# Shaping a minibinder for a NodB homology domain

The target was a NodB homology domain-containing protein from Flavobacteriaceae.

Target sequence: MLTVSNYHYIRENFGAPFPSIFGVTPASFEKQIVLLKTTGKFISPDYLTDNLDFILNSADNYILITFDDGLREQYEVAKPILDKHNIKALYFINSINHIEKEVSLVHKIHLVRSQTEPKILLEYIETKLSDCDVKLSENEKQKAVSYYIYDDFNSACLKYLLNFKLTSIQLKNVIDSLFSDKFDSEKIGTDLYMNHQQLQDLANGNMLGSHSHSHFALGLLSPKAIENEMSKTIQFLNSFKENANLTISYPYGTKEACLSPVPQTAAALGHKIGFTMERGSNVSGADKLLLKRFDCNDLLGGKDFKN

Starting binder: MMTAEELIEAALARIPESGRDIIKGRARYFMRQREEQDGGEEEEEELLASLRRLLAEYEEAANNGDLSPEDFFF

A model of the two together, with the target as the first chain:
Amino acid sequence: MLTVSNYHYIRENFGAPFPSIFGVTPASFEKQIVLLKTTGKFISPDYLTDNLDFILNSADNYILITFDDGLREQYEVAKPILDKHNIKALYFINSINHIEKEVSLVHKIHLVRSQTEPKILLEYIETKLSDCDVKLSENEKQKAVSYYIYDDFNSACLKYLLNFKLTSIQLKNVIDSLFSDKFDSEKIGTDLYMNHQQLQDLANGNMLGSHSHSHFALGLLSPKAIENEMSKTIQFLNSFKENANLTISYPYGTKEACLSPVPQTAAALGHKIGFTMERGSNVSGADKLLLKRFDCNDLLGGKDFKN
Amino acid sequence: MMTAEELIEAALARIPESGRDIIKGRARYFMRQREEQDGGEEEEEELLASLRRLLAEYEEAANNGDLSPEDFFF
Repeated sequence: MLTVSNYHYIRENFGAPFPSIFGVTPASFEKQIVLLKTTGKFISPDYLTDNLDFILNSADNYILITFDDGLREQYEVAKPILDKHNIKALYFINSINHIEKEVSLVHKIHLVRSQTEPKILLEYIETKLSDCDVKLSENEKQKAVSYYIYDDFNSACLKYLLNFKLTSIQLKNVIDSLFSDKFDSEKIGTDLYMNHQQLQDLANGNMLGSHSHSHFALGLLSPKAIENEMSKTIQFLNSFKENANLTISYPYGTKEACLSPVPQTAAALGHKIGFTMERGSNVSGADKLLLKRFDCNDLLGGKDFKN
Repeated sequence: MMTAEELIEAALARIPESGRDIIKGRARYFMRQREEQDGGEEEEEELLASLRRLLAEYEEAANNGDLSPEDFFF
């Protein structure tokens, strides 16, 4: 049985007036690693790729740590903690952050939301895109509240706008403008993501995998665009080390994001293993291109864990 | 040949009522995304085949109680 715990941000706090994204603190991360040792055996990326059939058919629980988004703190903060415990993780990176030196749209949104009250951000988007008819109707506001029951009114409306109304291109245009006004894009791109030496070190240890190029939900793309997203990242990873055991984690990891032909394209391009965010452990008969992962918060020692 | 809207309505009929509004909104979002990205260059048959696959995934999720609006965001 394979159980995967997936992580993104590893930091004390975001130091922001409007914190909307919460990472795992370094202390909570190490506490969870210690607790997870009681539930199974940690494995390396090399052990995973060499023994996947055995792992899936075993009654024993094997635990893999994965990271998405290529965040520098995963190397500088999380990796030293894992090294102390003799654990090797798999780090999934986007190539856009390095080839085009661009901050991923999702991280621009996190940073902008951290500095901007939800109501002000909502009004800014509606004003900036006023010719695109993106203003929420009263019916749409009622839907937003009914969908996002744990959020305040303005946050629920913002989520609805992002998930149901704006296209990625519309969102990118307005967020890019706001991000450039509030942040130094070059400095953020340098500070947020792993550098070339860190990527090379991880590549030498067989700890790198693909998170595609642009962090799009791949299932929303045409078949040709899916192939292009995957091919760009493969080429980038191969610049550090040729790897016969290519792995991928699909951005967002939802059923929508992993919709056919996404896993078939991954296989055709040489990926041996693909990870979703479908909750669960992996057992005999699992699709190796659609392996399940837990958000770390849902596992033992996580903030959302339930007995 | 069915239209995108006819495909959506047919799928909604097989889904619990509580999930229909979310799926309708998200399926229409999918269509807008594909049309905007490709500038209309994608063949209609391929686009509609993708929509059928998407709707089948939503139908399964809804009938298994796994459909949540929190799952549609990056």

However plausible they look, the structures and binding effects here are computed predictions, not measurements.

## Helix 2 and its flanking contacts

Given I22→L + R26→W, both in helix 2, the binder was predicted to bind far worse than the starting design. I22 had rested against the target's Y147 and F164, while R26 hydrogen-bonded to the target's N163 backbone and formed a salt bridge with its E256. Tryptophan cannot supply that charge, a plausible cost, but the variant could not be placed reliably on the target.

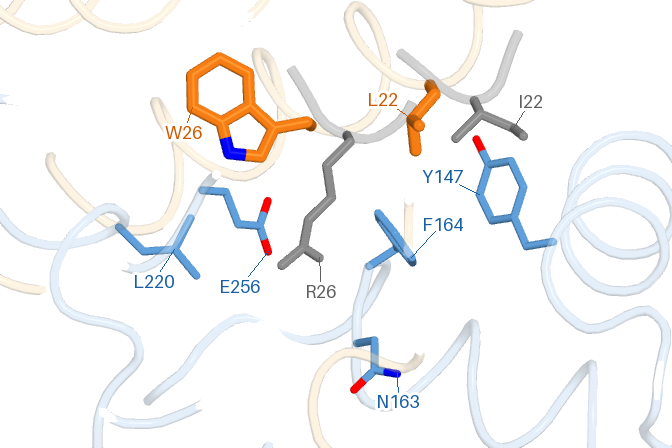
R26→W and I22→L near target Y147, N163, F164 and E256, with old side chains gray, new ones orange and target residues blue. Throughout, dashed lines are the polar contacts of just the one model drawn; the text counts only contacts that most of the models share.

In the modelling, F30→E + P69→L appeared to compromise binding severely. F30 in helix 2 had leaned on target L220, and P69 in the binder's tail loop on target Y147 and Y148. No convincing complex emerged. A carboxylate is a poor partner for leucine, and losing proline may have loosened the tail.

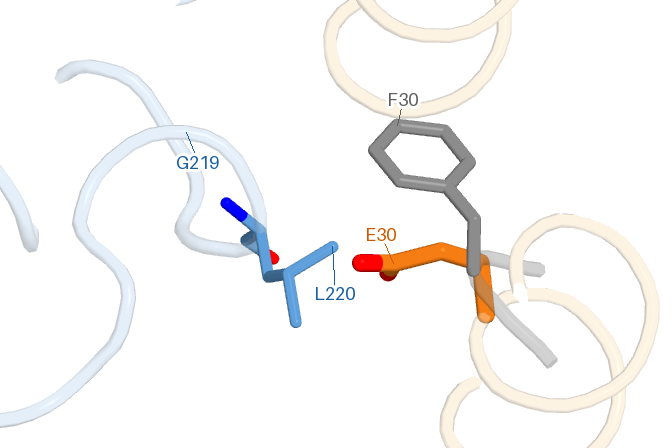
F30→E beside target G219 and L220, with the variant laid onto the earlier design's pose.

Y29→Q + F30→V + Q37→L was computed to be highly unfavorable for binding. Along helix 2, Y29 had touched target N163, F164 and L220 and hydrogen-bonded to the L166 backbone, while F30 and Q37 met target L220 and L221, respectively. The variant's position was uncertain, perhaps because removing both aromatic rings left too little surface to pack with.

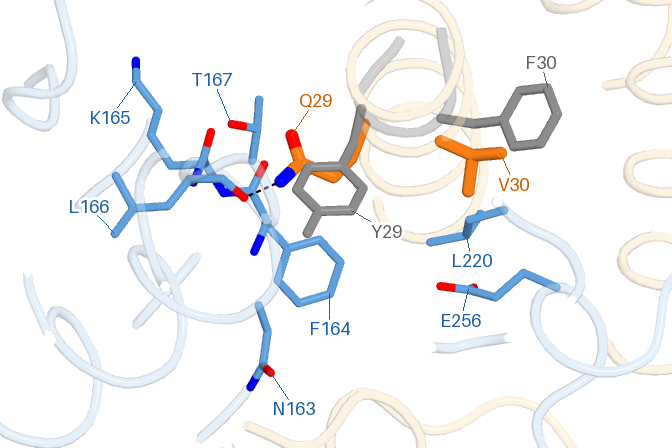
Y29→Q and F30→V among target N163, F164, L166 and L220.

With R34→Q + L54→R, predicted binding weakened sharply. R34 in helix 2 had lain along target L220, L221 and S222, and L54 in helix 3 against target E256 and L259. Glutamine has less reach, and arginine may fit poorly where leucine sat, though there was no dependable bound structure to test either idea.

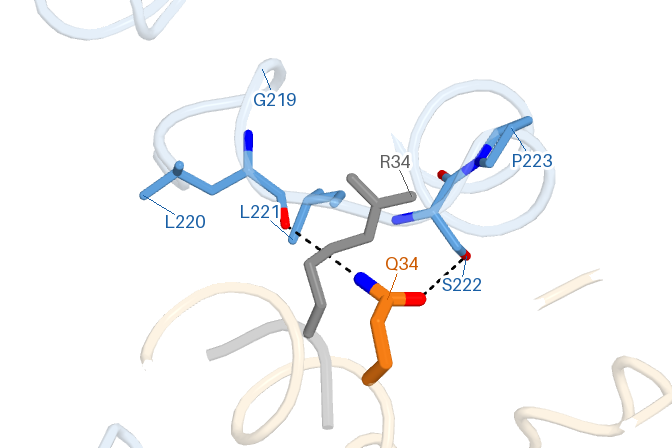
R34→Q next to the target stretch from G219 to P223.

A binder carrying R32→P + E36→D was expected to bind much worse. R32 had hydrogen-bonded to the backbone of target F164, and E36 to target T167 while also touching I169. The model could not settle on a bound arrangement. Proline probably disrupted helix 2, and the shorter aspartate may have fallen short of its partners.

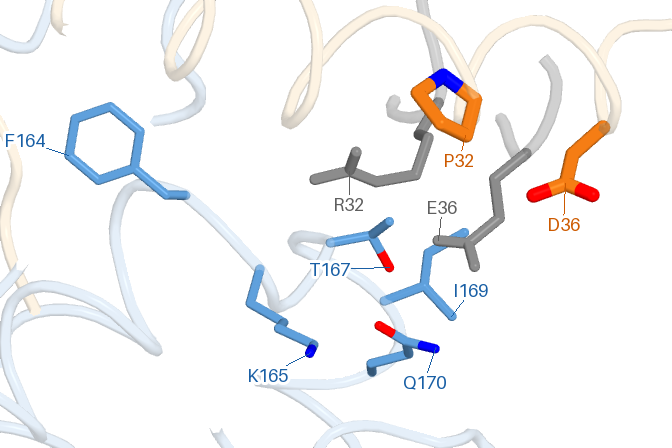
R32→P and E36→D near target F164, T167 and I169, with the variant superimposed on the earlier pose.

## The two ends of helix 2

By the calculations, Q33→L + D38→Y appeared to boost binding greatly. Q33 had hydrogen-bonded to target S168; leucine gave that up, kept contact with target T167 and reached L220. D38 had only grazed target S222, whereas tyrosine lay against both L221 and S222. Covering these target leucines with nonpolar surface probably outweighed the lost hydrogen bonds, although neither change was tested alone. This variant became the running best.

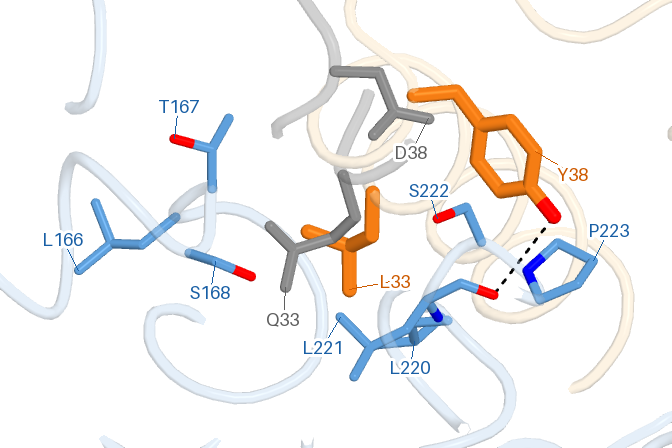
Q33→L and D38→Y with target T167, S168, L220, L221 and S222.

Added to that design, I22→M + G25→D + E41→D was favorable for predicted binding. Near the start of helix 2, M22 kept its contact with target Y147, added a backbone hydrogen bond to it and reached target F164. Where glycine had offered almost nothing, D25 formed a salt bridge with target K143, hydrogen-bonded to Y147 and touched F164. Binder loop position 41 made no lasting contact either way, so the helix changes seem the likelier contributors. All three were carried forward in the new running best.

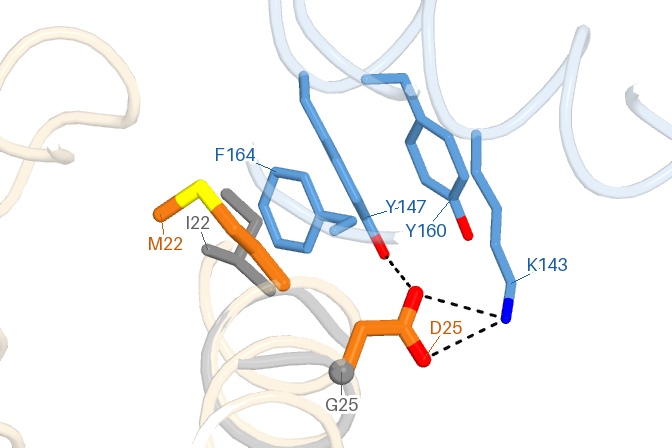
G25→D and I22→M beside target K143, Y147, Y160 and F164.

## Late helix 2, helix 3 and the tail

With Q37→D + E57→L, modelled binding weakened relative to the running best. Q37 had spanned target F216, L220 and L221, but aspartate left that hydrophobic patch to hydrogen-bond with target S168. In helix 3, L57 touched target K255 and L259 but lacked glutamate's salt bridge to K255. The new contacts apparently did not repay the losses.

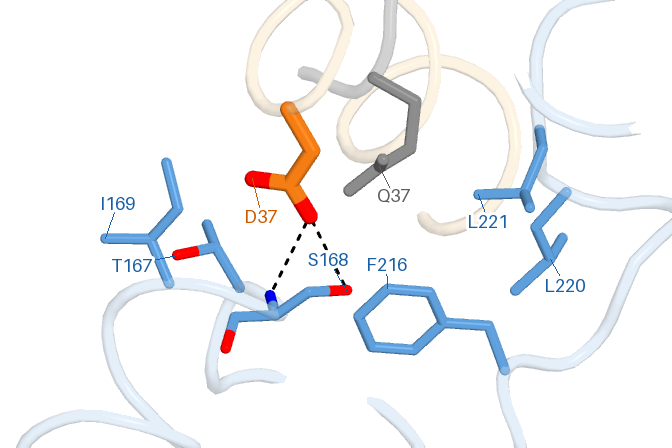
Q37→D amid target S168, F216, L220 and L221.

Given E36→R + F73→Y, the binder was predicted to bind far worse. E36 had hydrogen-bonded to target T167 and S168 and to the backbone of S168 and I169. These residues lie at the start of a target helix, where exposed backbone NH groups welcome a carboxylate; arginine merely rested against T167. In the tail, Y73 gained hydrogen bonds to target T254 and E256 but lost phenylalanine's contact with L220, so either change could have contributed.

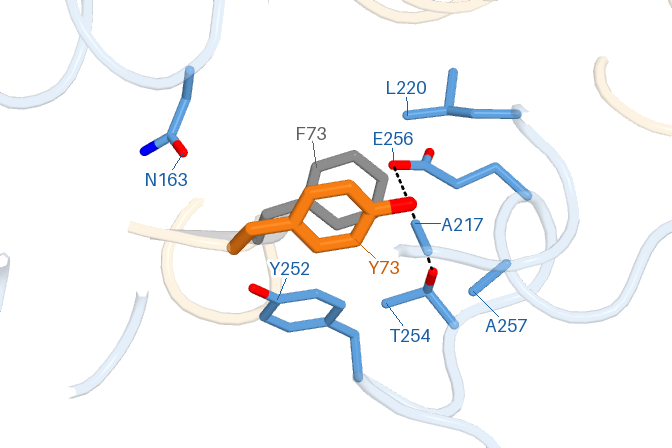
F73→Y surrounded by target N163, A217, L220, Y252, T254 and E256.

In the modelling, Q37→D + E57→L + E70→D appeared to compromise binding. D37 again lost the hydrophobic patch, this time only brushing target S168 and L221, and L57 again lacked the salt bridge to target K255. In the tail, D70 stayed paired with target K159 and close to the like-charged D151, but lost contact with Y148. Shortening that acid did not rescue the other two changes.

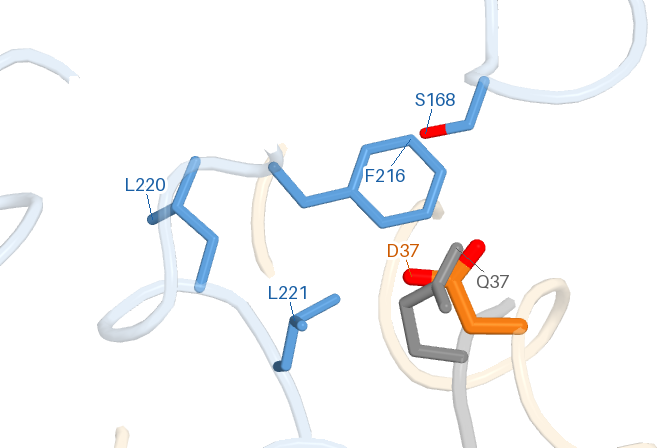
Q37→D with target S168, F216, L220 and L221.

I15→V + E36→R + D66→E was computed to be strongly unfavorable for binding. Binder loop positions 15 and 66 had no consistent contact with the target before or after. R36 lost glutamate's whole hydrogen-bond network and scarcely reached target T167. Since both variants containing E36→R fared very poorly, that change is the leading suspect.

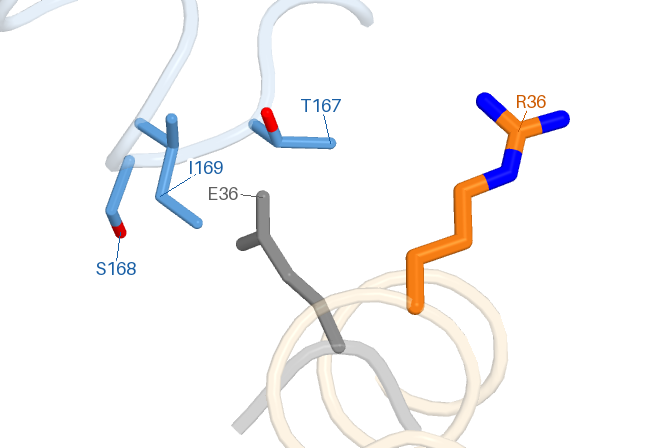
E36→R facing target T167, S168 and I169.

With L54→I + D71→S, predicted binding weakened. In helix 3, isoleucine met target K255, E256 and L259 just as leucine had, and tail position 71 skimmed target T254 with either side chain. The contacts do not explain this result.

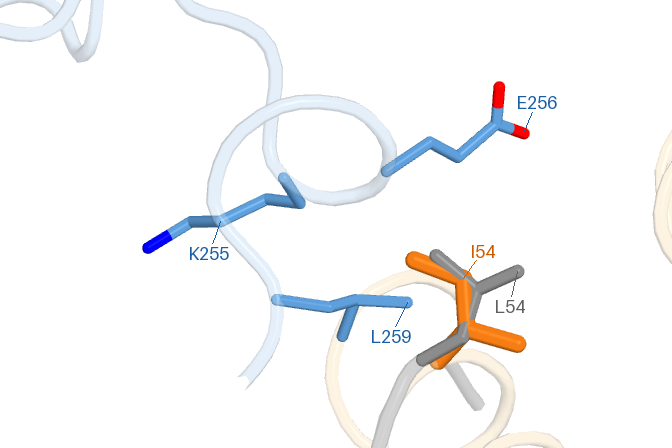
L54→I against target K255, E256 and L259.

## The middle of helix 2

A binder carrying Y29→I + P69→L was expected to bind much worse. In the running best, Y29 lay along target N163 to L166 and hydrogen-bonded to the backbones of L162 and L166, while P69 sat against target Y147 and Y148. Neither replacement held a stable contact. The binder shifted, and its M22, R26 and L33 lost interactions too, suggesting that one or both original residues helped set its position.

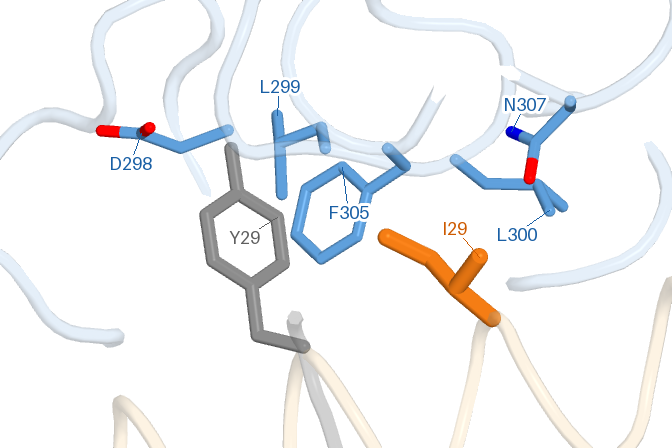
Y29→I with target D298, L299, L300, F305 and N307, the old binder laid onto the new pose.

By the calculations, Y29→D + E57→D + Y58→R appeared to compromise binding severely. Besides removing the ring at position 29, the variant shortened the helix 3 acid paired with target K255 and replaced the tyrosine hydrogen-bonded to target E256. No trustworthy placement was found. Aspartate seems ill suited to tyrosine's packing role, but the three effects cannot be separated.

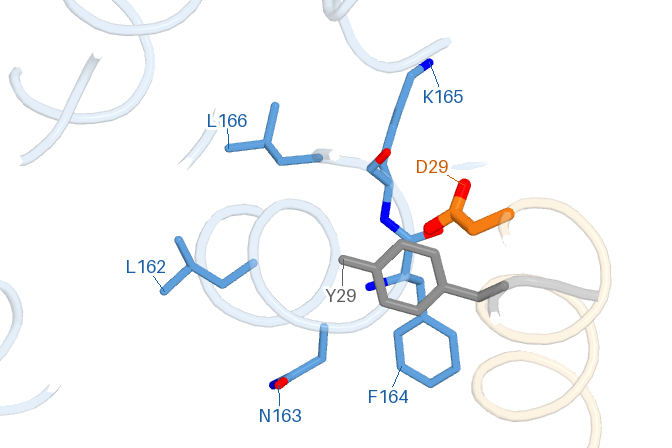
Y29→D beside target L162 to L166, with the variant overlaid on the earlier pose.

Y29→H + Q37→D was unfavorable for predicted binding. Histidine still touched target F164 and K165 and hydrogen-bonded to the L166 backbone, but lost the bond to L162 and the packing against N163 and L166. D37 traded the hydrophobic patch for a hydrogen bond to the backbone of target S222. The setback was milder than in other variants at position 29, perhaps because a smaller ring did part of tyrosine's job, though the accompanying changes differed.

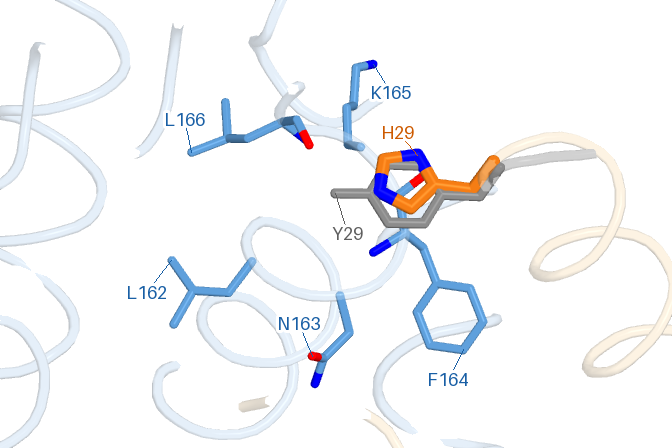
Y29→H alongside target L162, N163, F164, K165 and L166.

## The whole interface

The best design overall combined I22→M + G25→D + Q33→L + D38→Y + E41→D. It was predicted to bind far better than the starting design, with a confidently modelled interface.

Final binder: MMTAEELIEAALARIPESGRDMIKDRARYFMRLREEQYGGDEEEEELLASLRRLLAEYEEAANNGDLSPEDFFF

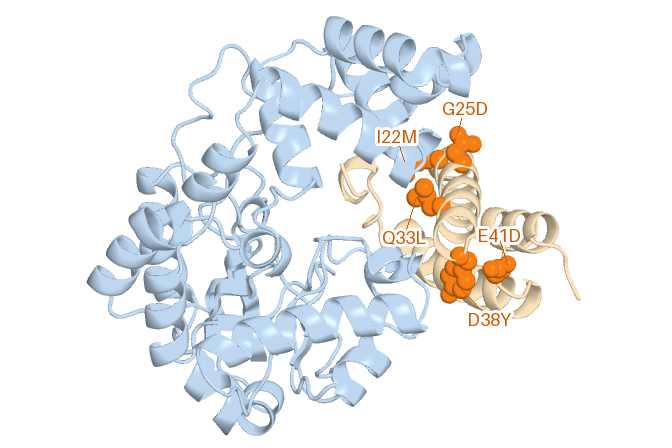
The final complex, with the target pale blue, the binder pale orange and side chains that differ from the start as orange spheres.

The predictions favor a binder whose helix 2 carries the interface, with tyrosine at 29 along target L162 to L166 and glutamate at 36 capping the target helix that begins at S168. Around target L220 and L221, they favor side chains with enough length or nonpolar surface to cover the leucines: F30, L33, R34, Q37 and Y38. Near target K143, Y147 and F164, they favor a flexible hydrophobic residue at 22 together with a short acid at 25.

In support, the modelled binder pairs R26, E57 and E70 with target E256, K255 and K159, respectively, and packs through L54, Y58, P69 and its terminal phenylalanines. Because changes always came in groups, preferences at single positions remain inferences. With that caveat, the predictions argue against replacing Y29, reversing the charge at 36, putting aspartate at 37, placing proline within helix 2, or trading broad hydrophobic contact for a small or charged side chain, even one that finds a new hydrogen bond.